Q: The target is a type II toxin-antitoxin system VapC family toxin from Plasticicumulans sp.

Target sequence: MIVVDAGALAAVLFLEAGYEPTLARIGEAPLCAPTLLPYELTNIRIVKERRQPSLAAALALQFDAFLRLDIDYVTPFQPEVAALARRYAVTAYDAAYLWLALTRSLPLVTIDSRLHTAWQQATAPHPS

Starting binder: MEDEEEDEEDEEEFTEEEQEELQKAVYAAAELFAQFKADHPGDDGDDEDEAAFLRYLRFILKRFRRR

The two are predicted to dock like this:
């Protein structure tokens, strides 16, 4: 099982730059995400539709497929999310993914460099 | 294919409605993939393009939840 963030999943679903290496990182793993993920995917779809209206129908169908994906959704524990956001200087939205990956000892698949760096720092064997 | 009934335990087919949803997703993915190729001109590898698209289909099919 892996934790996937909205940017990584959108790259795969909407076939953006970086979709192929993201697919390789996901592999055959079951997916886990915070309950925030669908709201972020909705926003990504809407932004893309505004930029490329000719693709709106295809984006809508891919979003419908997303709604059918078997994803294990977890409600984040906000006090710990806030602590992680502060400690690693990331948004609360990013910290929700970090929280889930740490709480369940799961790999985190993201294309966001700040979230990836935070994940590496949080999982380092002996942070100074 | 029969109606939306599930008679046999060894049947792994999706319902007719689910098959239609998958087919729409496949055609939409093909359109998005064609746009990606247009935005990233390399003019090579119809076989590489097919392999990439098949990996994408496997991702969807593996995780597509039955109703």
């Amino acid at each position: 099982m892996i934790v996937v963030d909205a940017g990584a999943l959108a790259a795969v679903l909407f076939l953006e730059a970086g979709y192929e290496p993201t697919l390789a990182r996901i592999g055959e793993a079951p997916l886990c995400a915070p309950t925030l993920l669908p709201y972020e995917l909705t926003n990504i779809r809407i932004v893309k539709e505004r930029r490329q209206p000719s693709l709106a129908a295809a984006l809508a169908l891919q979003f419908d497929a997303f709604l059918r994906l078997d994803i294990d959704y977890v409600t984040p524990f906000q006090p710990e999310v806030a602590a992680l956001a502060r400690r690693y200087a990331v948004t609360a939205y990013d910290a929700a993914y970090l929280w889930l990956a740490l709480t369940r000892s799961l790999p985190l698949v993201t294309i966001d460099s700040r979230l990836h760096t935070a994940w590496q720092q949080a999982t380092a064997p002996h942070p100074s | 294919m029969e109606d939306e009934e599930e008679d046999e335990e060894d049947e792994e087919e999706f319902t007719e409605e689910e098959q239609e949803e998958l087919q729409k997703a496949v055609y939409a993915a093909a359109e998005l993939f064609a746009q990606f190729k247009a935005d990233h001109p390399g003019d090579d590898g119809d076989d590489e393009d097919e392999a990439a698209f098949l990996r994408y289909l496997r991702f969807i099919l593996k995780r597509f939840r039955r109703r």

A: Every structure and effect on binding described here is computed, not measured.

Q: What does R65E do in the binder's tail?

A: It is predicted to impair binding. R65 hydrogen-bonds through its backbone to target R68, whereas the variant has no reliable placement. A negative charge may be unwelcome near target D70.

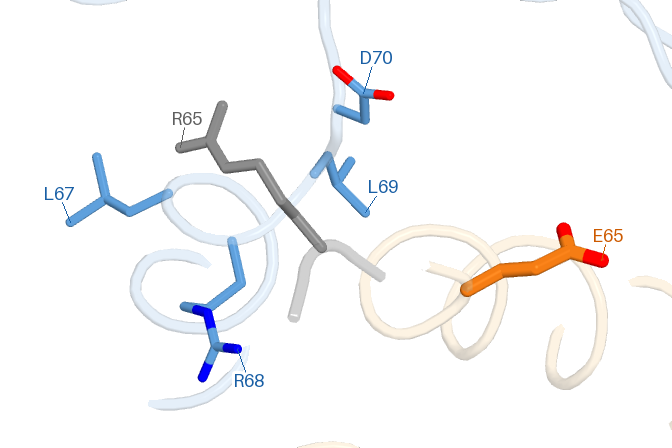
R65E overlaid on the earlier pose near target R68 and D70, with the old side chain gray, the new one orange and target residues blue. These views use one predicted model apiece and draw its polar contacts as dashes; the text goes by what most predictions agree on, which may be fewer bonds.

Q: And R63N, in the binder's second helix?

A: Predicted affinity is about unchanged. Asparagine keeps the backbone bond to target D70 but loses arginine's contact with L31 and hydrogen bonds to the G27 and A29 backbone. The contacts don't explain why this costs so little. R63 stays.

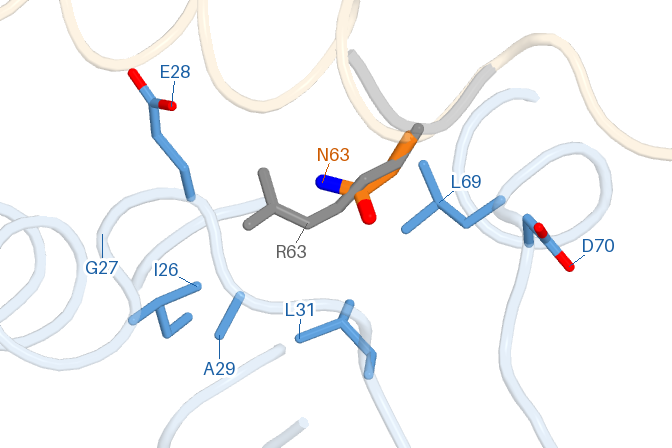
R63N near target G27, A29, L31 and D70.

Q: What about A52H, in the same helix?

A: Predicted affinity rises. Alanine touches only target Y19; histidine also reaches E20 and hydrogen-bonds to it, so the larger polar ring probably suits this spot. A52H enters the working design.

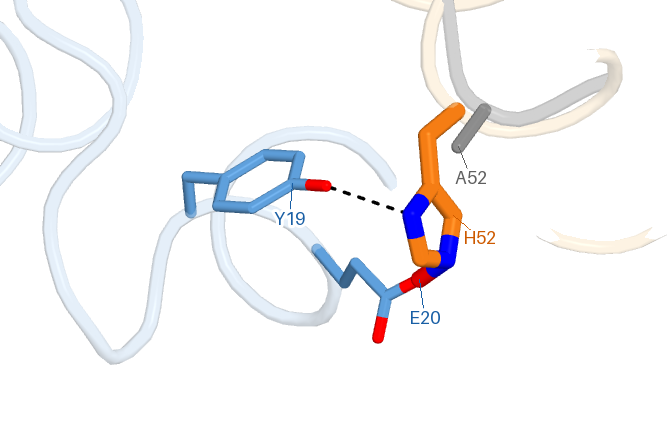
A52H beside target Y19 and E20.

Q: How does R63E fare?

A: It comes out behind in the prediction, with no dependable binding arrangement. Glutamate cannot donate arginine's hydrogen bonds to the target backbone, and nearby E28 and D70 may repel it.

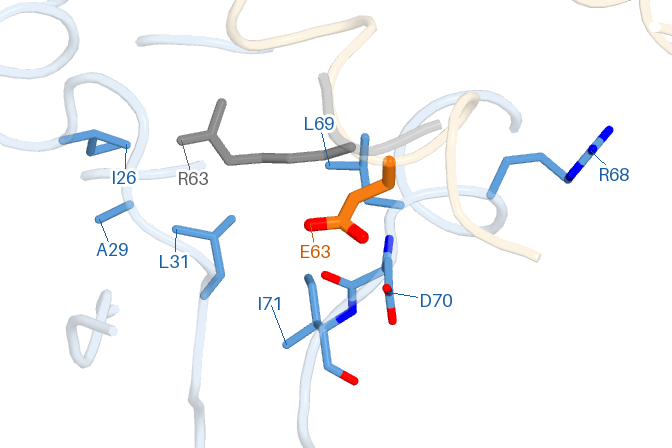
R63E overlaid on the earlier pose near target A29, L31 and D70.

Q: And R65K?

A: Predicted binding holds level. Lysine loses hydrogen bonds to the backbone of target L67 and L69, but keeps those with R68 and rests against R68, L69 and D70. Either positive residue seems acceptable, and R65 stays.

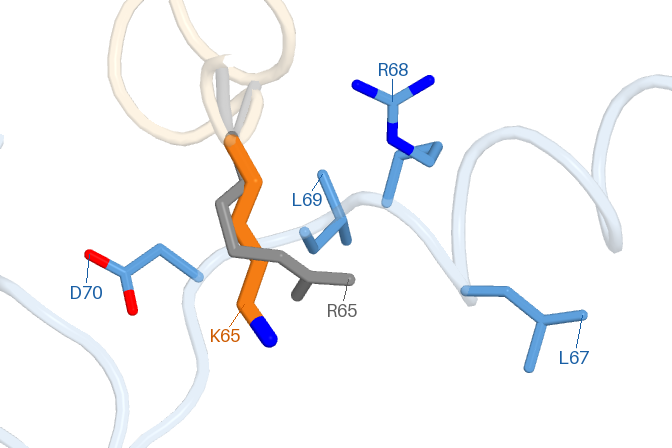
R65K near target L67, R68, L69 and D70.

Q: What happens with L32M, in the binder's first helix?

A: Predicted affinity falls sharply. Leucine nestles among target F14, L15, L55, A58 and L59, while the variant cannot be positioned with confidence. This hydrophobic pocket may prefer a branched side chain to a longer, flexible one.

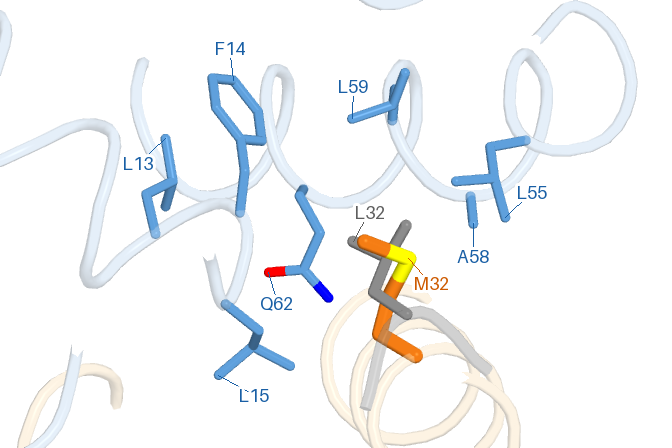
L32M among target F14, L15, L55, A58 and L59.

Q: What about A25E, F36P and D39A together, all in that helix?

A: They are predicted to diminish binding greatly, and the pose is uncertain. Originally, A25 grazes target Q62 and A65, F36 lies against E16, A17 and Y19, and D39 skims Q52. Proline removes an aromatic ring and may distort the helix, but no replacement is isolated.

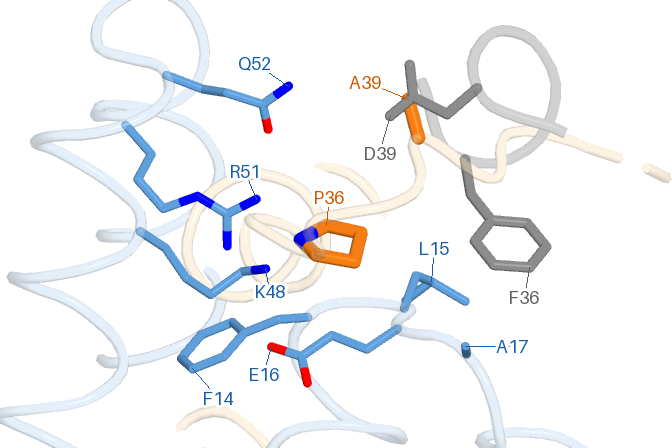
F36P and D39A overlaid on the earlier pose near target E16, A17 and Q52.

Q: And A25I?

A: This is predicted to improve binding. Isoleucine settles against target A65 and its backbone hydrogen-bonds to Q62, although binder A28 loses contact with Q62. The added hydrophobic bulk probably fills space that alanine leaves open. The working design now carries A25I and A52H.

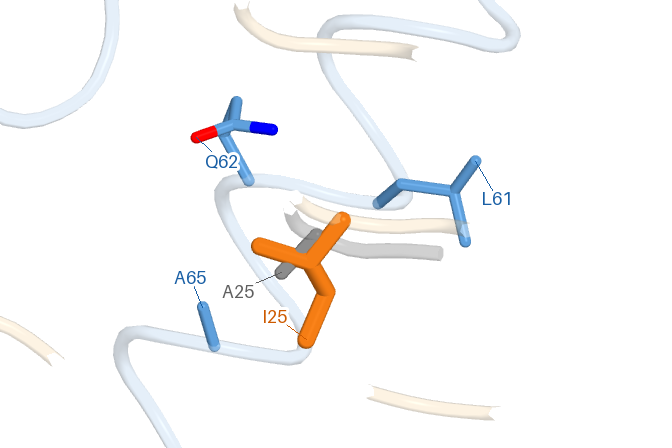
A25I near target L61, Q62 and A65.

Q: What does R63N do in this background?

A: Here predicted affinity is lower. The bonds to target G27 and A29 and the L31 contact again vanish, leaving the D70 backbone bond, while binder Y56 gains contact with V12. The cost of losing arginine apparently depends on the rest of the binder.

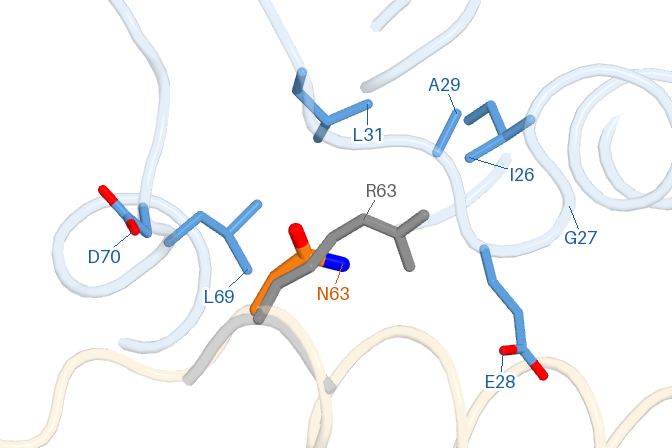
R63N beside target G27, A29, L31 and D70.

Q: Suppose D39E, H52A and R63N are combined?

A: The variant is predicted to impair binding. The longer E39 gains a hydrogen bond to target Q52. However, H52 now touches target L15 and Y19, and alanine keeps only Y19, while N63 retains just the D70 bond. R63N alone already trails in the prediction, so the others' effects are unclear.

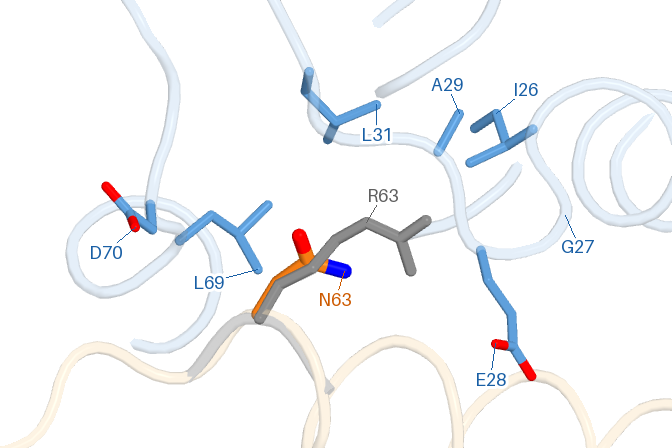
R63N with target G27, A29, L31 and D70.

Q: How about E18R, Y56V and R63Y?

A: Predicted affinity drops steeply. In the first helix, reversing E18's charge removes its salt bridge to target R68. In the second, valine touches L15, Y19 and L23 but lacks tyrosine's hydrogen bond to Q62, and Y63 leans on R68 and L69 without arginine's bonds. Any of these losses could contribute.

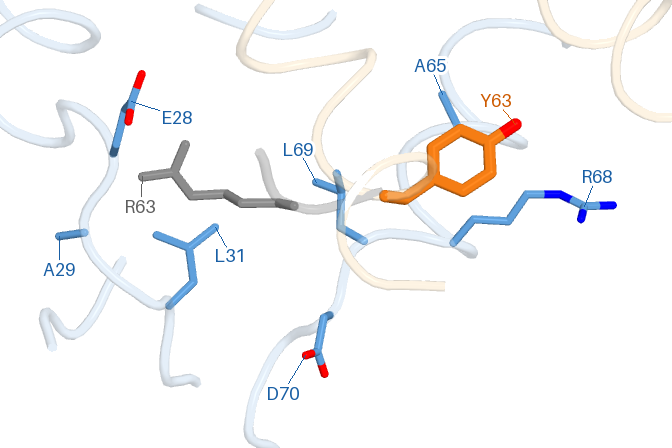
R63Y near target A29, L31, R68 and L69.

Q: And L32M with I25 present?

A: It comes out far behind in the prediction. Methionine keeps target F14, A58, L59 and Q62 but loses L15 and L55. New contacts from binder Y56 to V12 and L13 do not compensate, which again suggests that leucine's shape matters.

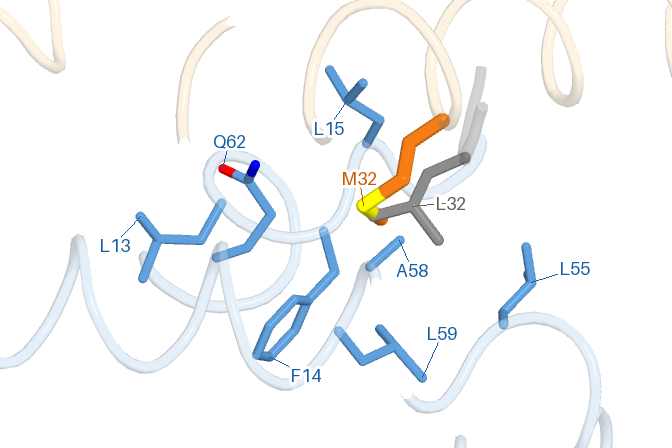
L32M near target F14, L15, L55, L59 and Q62.

Q: What do H52W, R63F and F64E do together?

A: Predicted affinity is much lower. Tryptophan trades target L15 for E20, L23 and A24 while keeping Y19, and E64 in the tail adds a salt bridge to R68. But F63 touches only L69, binder I25 loses Q62 and A65, and binder L32 loses L59. The bulky rings may shift the binder, though the blame cannot be divided.

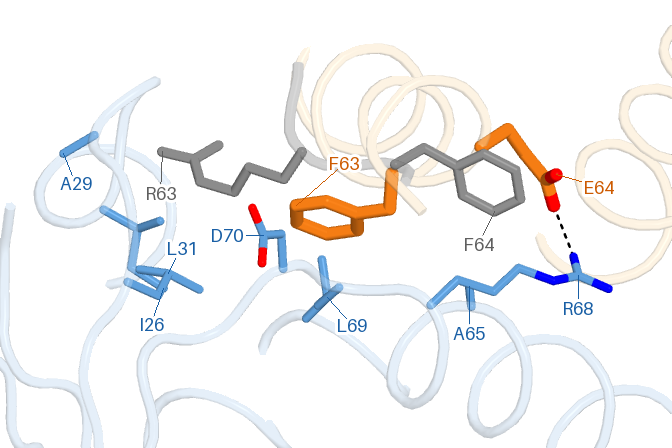
R63F and F64E near target L31, R68, L69 and D70.

Q: And A28G, F36Y and R55E?

A: The combination is predicted to boost binding. Y36 keeps phenylalanine's contacts with target E16 and A17, reaches Y19 and hydrogen-bonds to E20, plausibly through its hydroxyl. G28 only brushes A58 and L61, where alanine sits more snugly, and second-helix position 55 grazes L23 before and after. Nearby, binder E31 gains A58 and H40 gains A17, while K24, F33 and H52 lose contacts. No replacement earns sole credit; all three join the working design.

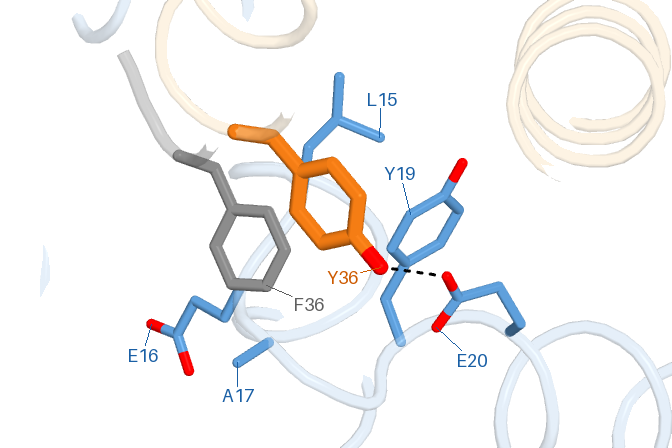
F36Y beside target E16, A17, Y19 and E20.

Q: What about F33N, in the first helix?

A: Predicted affinity falls. Phenylalanine only skims target L15 and Y19, and asparagine just L15. Yet binder Y36 loses E16, Y19 and its E20 bond, so F33 may help hold that neighbor in position.

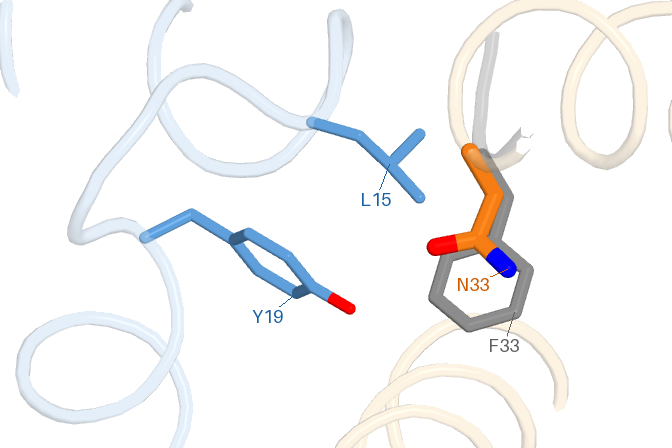
F33N near target L15 and Y19.

Q: How do E13G, Y56A and R63N fare?

A: They come out behind in the prediction. Position 13, in the binder's opening loop, makes no lasting contact either way. Y56 lies against target V12, L13 and L15 and hydrogen-bonds to Q62 and the L13 backbone; alanine reaches only Y19. N63 keeps L31 and D70 but loses G27 and A29. Both shortened side chains at the interface could be responsible.

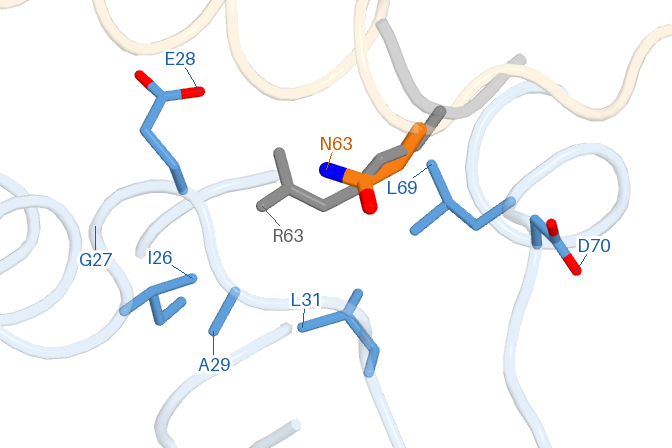
R63N among target G27, A29, L31 and D70.

Q: And E55A, F59W and R63M?

A: They are predicted to impair binding severely. Position 55 still just grazes target L23. In the same helix, W59 keeps phenylalanine's contacts with V12, L23, I26 and L69 and bonds to the G27 backbone, but loses L31. M63 touches L31 without arginine's hydrogen bonds, and binder R65 loses bonds to L67 and R68. Crowding and lost polar anchoring are both plausible.

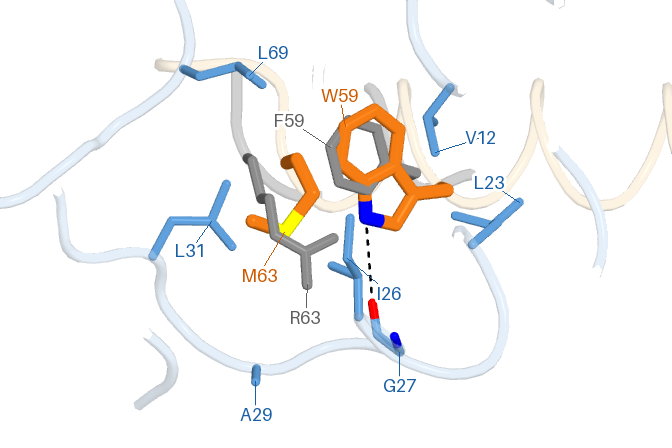
F59W and R63M near target V12, L23, I26, G27 and L31.

Q: Which design is best overall?

A: The one carrying A25I, A28G, F36Y, A52H and R55E. Its modelled interface is confident, and its predicted affinity is far higher than at the start.

Final binder: MEDEEEDEEDEEEFTEEEQEELQKIVYGAAELFAQYKADHPGDDGDDEDEAHFLEYLRFILKRFRRR

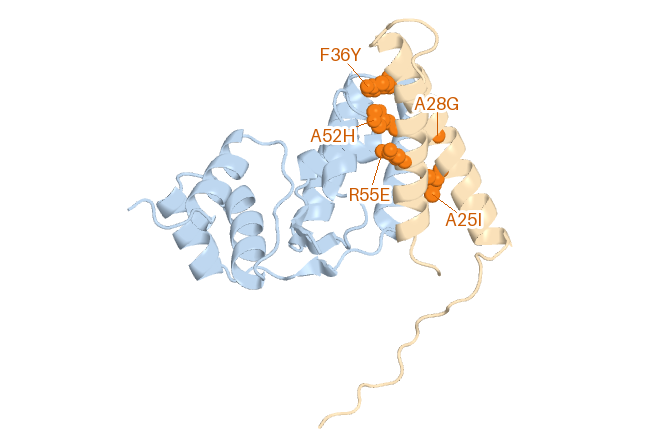
The final complex, with the target pale blue, the binder pale orange and side chains that differ from the start as orange spheres.

Q: What does this target want from a binder?

A: The predictions favor branched hydrophobic residues on the first helix: leucine at 32, in the pocket around target F14, L15, L55 and L59, and isoleucine at 25, against A65. They also favor histidine at 52, near target E20, and keeping phenylalanine at 33. The best design has further aromatics, Y36 by target E20, Y56 by L13 and Q62, and F59 by L23 and L31, though these are varied only in combinations.

For polar contacts, the predictions favor arginine at 63, bonding to the target backbone at G27 and A29, and arginine or lysine at 65. Binder E18 and E21 pair with target R68, and K62 with E28. The predictions argue against methionine at 32, glutamate at 63 or 65 and, less directly, proline at 36 or aromatic rings at 63.